# A nanobody against a myxococcal phosphopantetheine-binding protein

The surface covered on this phosphopantetheine-binding protein from Myxococcia consists of a helical stretch and an adjoining, mostly looped segment, with nonpolar side chains lying among charged ones. The binder, a nanobody, meets it with CDR2, CDR3 and a few CDR1 and framework residues.

Target: MDEQTIFEAIRRNVLALVPEIPAEQIALDCTLSDLGLNSIDRAEVIVLVMEQLAVSVPVHEFHRGNTIATLVEVIRRYT

Starting binder: QVQLVESGGGLVQAGGSLRLSCAASGRTISNDIMAWFRQAPGKEREFVAAVDLFGDTDYADSVKGRFTISRDNAKNTVFLQMNSLKPEDTAVYYCAALEFVFSGGRVRLTKYWGQGTQVTVSS

The two are predicted to dock like this:
Amino acid sequence: MDEQTIFEAIRRNVLALVPEIPAEQIALDCTLSDLGLNSIDRAEVIVLVMEQLAVSVPVHEFHRGNTIATLVEVIRRYT
Amino acid sequence: QVQLVESGGGLVQAGGSLRLSCAASGRTISNDIMAWFRQAPGKEREFVAAVDLFGDTDYADSVKGRFTISRDNAKNTVFLQMNSLKPEDTAVYYCAALEFVFSGGRVRLTKYWGQGTQVTVSS
Repeated sequence: MDEQTIFEAIRRNVLALVPEIPAEQIALDCTLSDLGLNSIDRAEVIVLVMEQLAVSVPVHEFHRGNTIATLVEVIRRYT
Repeated sequence: QVQLVESGGGLVQAGGSLRLSCAASGRTISNDIMAWFRQAPGKEREFVAAVDLFGDTDYADSVKGRFTISRDNAKNTVFLQMNSLKPEDTAVYYCAALEFVFSGGRVRLTKYWGQGTQVTVSS
């Protein structure tokens, strides 16, 4: 599964949860926390992405400081 | 059966402090995201604070610097220290646990709620 597919899944679910975020602010070099998502929001995005992509990633891989680029890389590793 | 039981609510004057506790039973919460929400009369339930399984915390802007969430995994309990209380903090406070459930190669997020404890801040 390519990185763009994973990125689009993250972006889609962030916008579904917080639709007021301008889409251009959802960038590889920012964290979900930078976009204003709390721990619950971040968990919901990650779980939805894993469900939609049919991947299973151990939750200890997901840290508050992960950039979206790092999240893409982590998720791709388990595809 | 999983239960979350809040305690420590009550009536307090503005500027005062309260410490809420949430005792969990029926499962171990050490791998959960633990959170506090509150609901004032006529308003929607709103996020207050969360602590993840790594100990990292998040707060609503309205409570930053005044409230502190913490957990004690040995006691299976989460706390909310509320300082510099304002009348606007008056609400029912709910404890929540968010469990990651892995089954058959799938993951989902299950939420458990306490029944709430009333906090009333008089001016």

None of these binders has been made or assayed; all structures and binding effects are computed. Residues are numbered sequentially along each chain, without an antibody scheme. Each mutant is built from and compared with the parent, the best design so far.

## The Ser39 region and the helix face

The first mutant has proline in place of Asp56 and leucine in place of Asp58, both in CDR2. Of the two designs, the parent is by far the better predicted binder. In the parent, Asp56 rests against target Arg64. Asp58 touches target Asn38, hydrogen-bonds to the backbone and side chain of Ser39, and forms salt bridges with Arg42 and Arg64. Leucine can supply none of these polar bonds, which may be why the mutant finds no reliable pose, though proline could contribute.

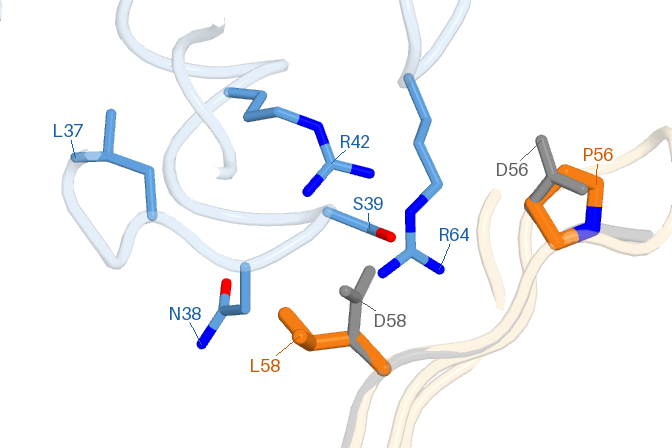
Pro56 and Leu58 are laid onto the parent's pose near target Ser39, Arg42 and Arg64, with old side chains gray, new ones orange and target residues blue. Each close-up shows one of several predicted models, with close polar atoms joined by dashes; only those that persist from model to model count as bonds in the text.

With isoleucine in place of Phe100 and lysine in place of Leu109, both in CDR3, predicted binding is greatly reduced. The parent's Phe100 covers target Ala43, Val47 and Val59, while its Leu109 lies on Ala43, Glu44 and Val47. No dependable complex emerges. Removing a ring and adding a charge over this largely nonpolar patch could each be costly.

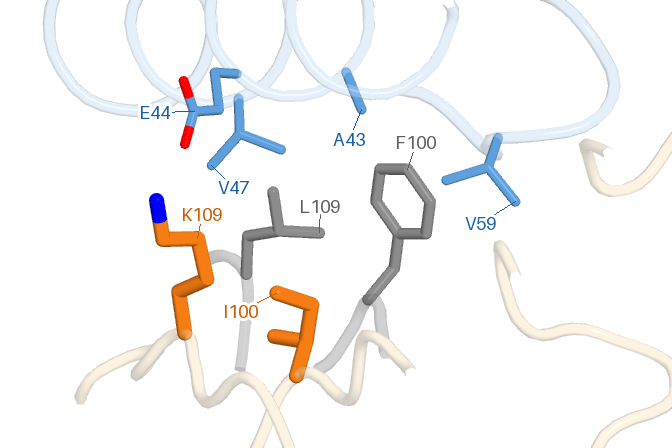
Ile100 and Lys109 are laid onto the parent's pose beside target Ala43, Glu44, Val47 and Val59.

Phenylalanine in place of Ile33, in CDR1, together with leucine in place of Phe100, seems to hurt modelled binding badly. The binder's Ile33 sits against target Ser39, where a ring may be too bulky, and leucine offers the helix less surface than Phe100. The mutant's placement is too uncertain to confirm either explanation.

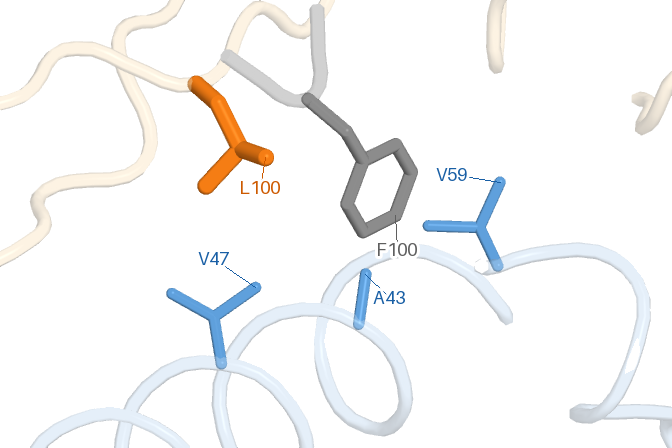
Leu100 is laid onto the parent's pose near target Ala43, Val47 and Val59.

With phenylalanine in place of Asp56 and glutamate in place of Asp58, the target is predicted to be engaged far worse than by the parent. No convincing pose remains. Glutamate keeps the charge, but its extra methylene may misalign the bonds to target Ser39, Arg42 and Arg64. The new ring at binder position 56 might also be responsible.

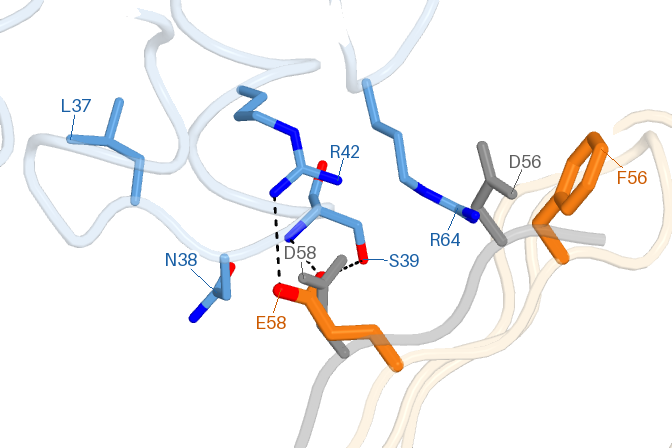
Phe56 and Glu58 are shown with target Asn38, Ser39, Arg42 and Arg64.

Given glutamine in place of Leu109, the binder is expected to bind much worse. This single edit leaves it without a well-defined pose. A polar amide is presumably a poor substitute for leucine against the methyl groups of target Ala43 and Val47.

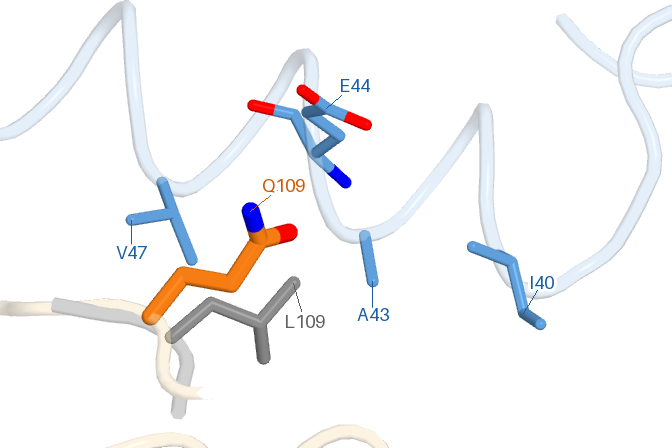
Gln109 is shown with target Ile40, Ala43, Glu44 and Val47.

## The rim near Met50 and the Arg64 loop

Between the parent and a mutant with isoleucine in place of Val107, in CDR3, neither is the clearly better predicted binder. Valine touches target Met50, and isoleucine reaches Val47 too. The added nonpolar contact brings no evident benefit, so the parent is kept.

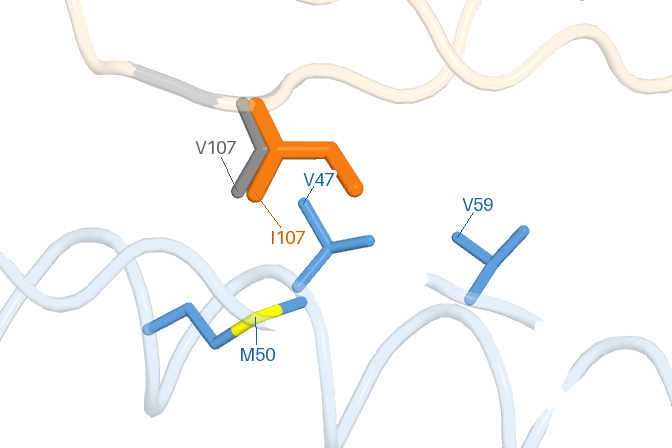
Ile107 is shown with target Val47, Met50 and Val59.

With serine in place of Asp56 and lysine in place of Gly105, in CDR3, predicted binding is roughly maintained. Serine leans on target Arg64 as aspartate does, suggesting that a charge is unnecessary here. Glycine only grazes target Ser56, and lysine just brushes Val55 and Ser56. Neither edit is retained.

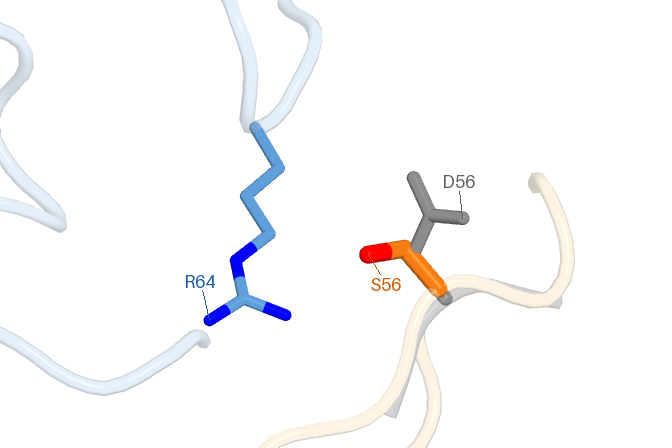
The binder's Ser56 is shown with target Arg64.

Tyrosine in place of Phe54, in CDR2, combined with glutamine in place of Asp58, appears very harmful to computed binding. The parent's Phe54 lies against target His60 and His63, where an added hydroxyl may not fit. Glutamine can hydrogen-bond but cannot form salt bridges with the target's arginines. The mutant has no trustworthy pose.

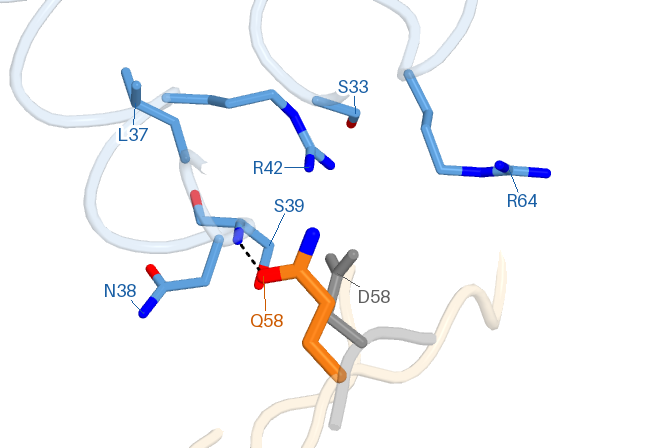
Gln58 is shown with target Asn38, Ser39, Arg42 and Arg64.

With tyrosine again in place of Phe54, and serine in place of Asp58, the target is engaged far worse in the prediction. The binder once more fails to settle. Serine lacks the charge and reach to bridge target Arg42 and Arg64, but the accompanying tyrosine prevents assigning the loss to it alone.

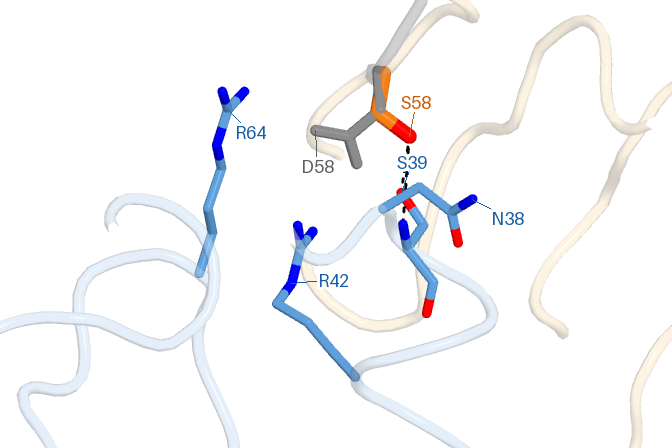
Ser58 is shown with target Asn38, Ser39, Arg42 and Arg64.

If proline is put in place of Thr57, in CDR2, the binder is expected to bind better. Both residues make a backbone hydrogen bond to target Arg64, and the binder's Phe102 now touches target Ser56. The contacts explain little; proline may stiffen the backbone in a suitable shape. This mutant becomes the parent.

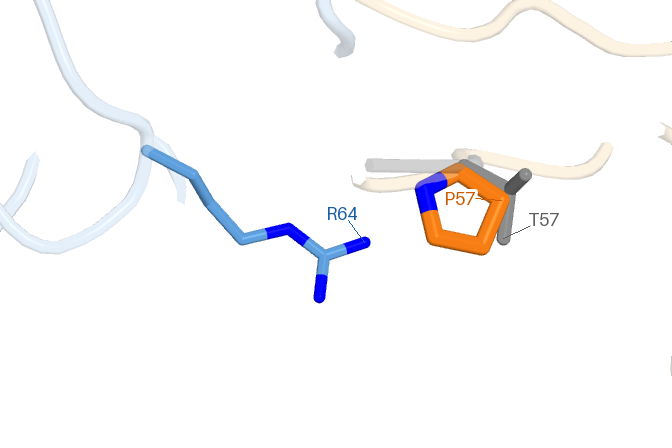
Pro57 is shown with target Arg64.

## The His60 segment and the CDR3 contacts

Against the parent, a mutant with histidine in place of Phe54 and alanine in place of Ser103, in CDR3, is much the better predicted binder. Histidine preserves the packing on target His60 and His63 and adds hydrogen bonds to His63 and to the backbone of His60 and Phe62. Neither serine nor alanine at binder position 103 contacts the target steadily. Elsewhere, the binder's Arg106 meets target Glu51, while Phe102 leaves target Ser56. The new hydrogen bonds are the likeliest cause, although histidine is not tested alone. Both edits carry forward.

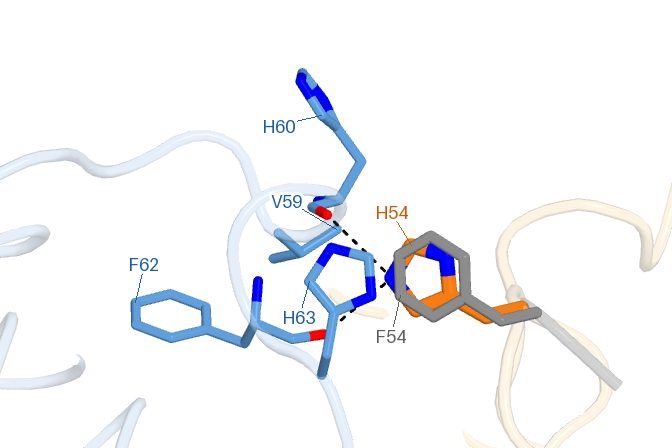
His54 is shown with target Val59, His60, Phe62 and His63.

With serine in place of Ile33 and tyrosine in place of His54, modelled binding falls sharply. No credible pose is found. Serine offers less packing against target Ser39, and tyrosine lacks the ring nitrogens that presumably make histidine's bonds to the His60 segment.

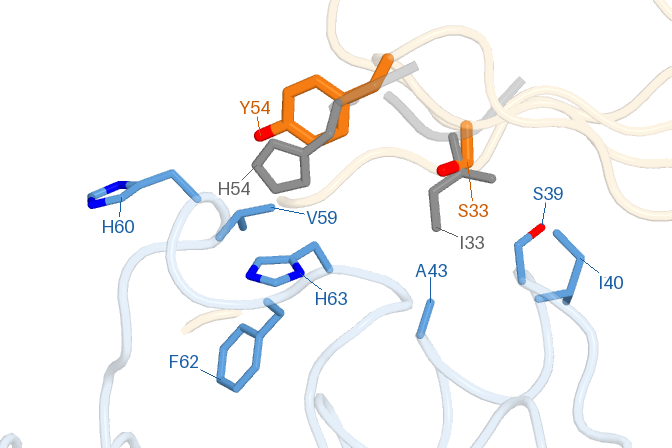
Ser33 and Tyr54 are shown with target Ser39, His60, Phe62 and His63.

Arginine in place of Val107 seems to matter little for predicted binding. In the current parent, valine touches target Val47 and Met50 and makes a backbone hydrogen bond to Glu51. Arginine gives up Val47, keeps the other two contacts, and packs against Glu51 and Ala54. It adds a salt bridge to target Glu51 and hydrogen bonds to Ser56 and the Val55 backbone, while the binder's Phe102 reaches Met50. The cost of desolvating and ordering arginine may offset these gains. Valine stays.

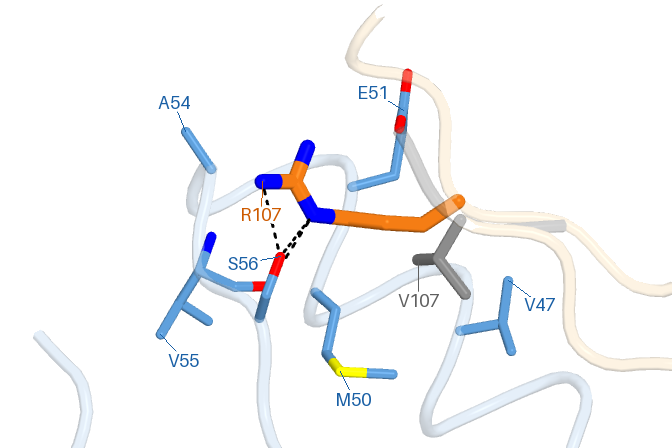
Arg107 is shown with target Met50, Glu51, Ala54, Val55 and Ser56.

With phenylalanine in place of Leu53, in CDR2, and leucine in place of Phe100, the target is expected to be engaged far worse. Binder residue 53 trades target His60 for Val59. Leu100 still touches target Val47 and Val59, but both it and the binder's Leu109 lose Ala43. Uncovering that alanine plausibly contributes, though the two edits cannot be separated.

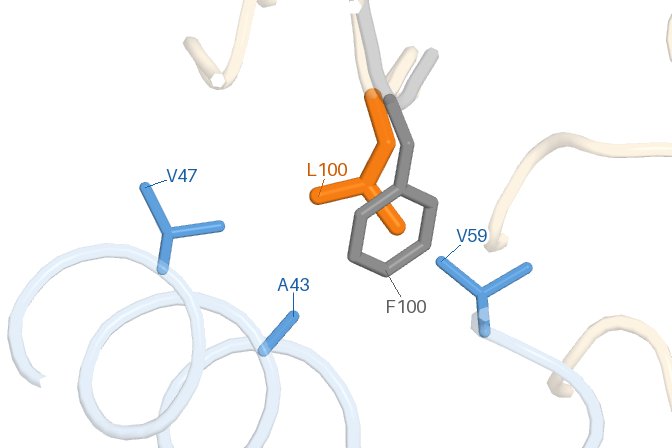
Leu100 is shown with target Ala43, Val47 and Val59.

Given isoleucine in place of Leu53 and histidine in place of Arg106, in CDR3, the binder is predicted to bind better. Isoleucine keeps leucine's contact with target His60 and adds Val59. Histidine lies against target Glu51, as arginine does, but also hydrogen-bonds to it, and the binder's Val107 now packs there too. Either edit may supply the gain, and both pass into the new parent.

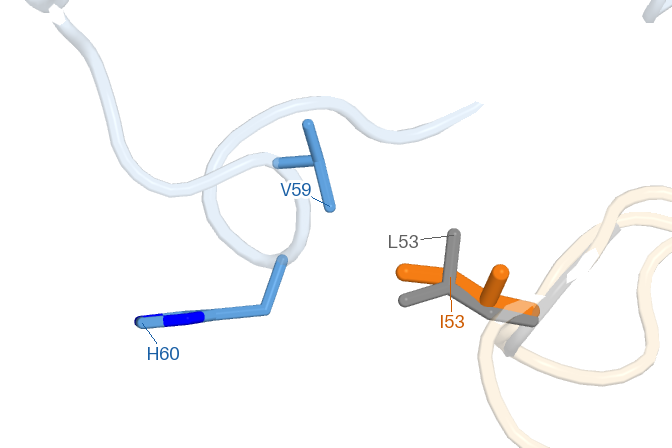
Ile53 is shown with target Val59 and His60.

Between the parent and a mutant with asparagine in place of Leu109, the prediction strongly favors the parent. Asparagine retains target Val47 but loses Ala43 and Glu44. The binder's His106 also parts from target Glu51, and Val107 loses its backbone bond there. A nonpolar residue at position 109 thus appears to seat this stretch of CDR3, consistent with the glutamine and lysine mutants.

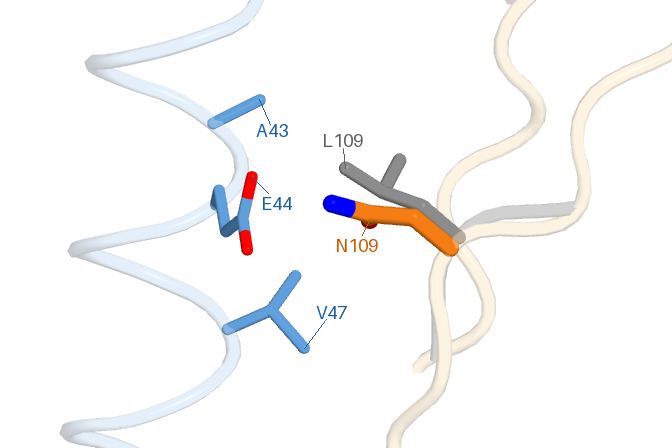
Asn109 is shown with target Ala43, Glu44 and Val47.

## The whole interface

The best design carries Ile53, His54, Pro57, Ala103 and His106. Its modelled interface is well defined, and its predicted binding is far better than that of the start.

Final binder: QVQLVESGGGLVQAGGSLRLSCAASGRTISNDIMAWFRQAPGKEREFVAAVDIHGDPDYADSVKGRFTISRDNAKNTVFLQMNSLKPEDTAVYYCAALEFVFAGGHVRLTKYWGQGTQVTVSS

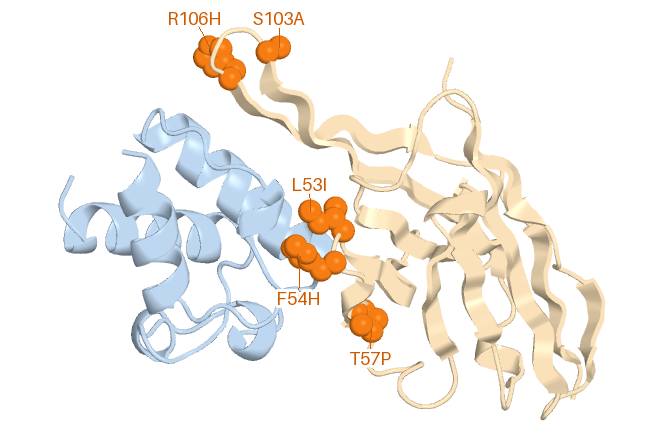
The final complex shows the target in pale blue and the binder in pale orange, with side chains that differ from the start as orange spheres.

The predictions favor nonpolar cover for target Ala43, Val47 and Val59, supplied by the binder's Phe100 and Leu109. Polar residues at 109 are best avoided, the clearest lesson from single edits. The binder's Phe37, Phe47 and Leu98 around target Ile40, and its Lys111 salt bridge to Glu44, remain in place but are untested.

On the polar side, the predictions favor a short carboxylate at binder position 58, facing target Ser39, Arg42 and Arg64, with proline at 57. They also favor a compact hydrogen-bonding ring at 54, against the target's His60 segment, and the pairing of Ile53 near target Val59 with His106 near Glu51.

Every mutant that replaces the binder's Ile33, Asp58 or Phe100, or puts tyrosine at 54, fares much worse in the predictions, although each carries a second edit. Binder position 107 tolerates both isoleucine and arginine, but their extra contacts bring no predicted gain.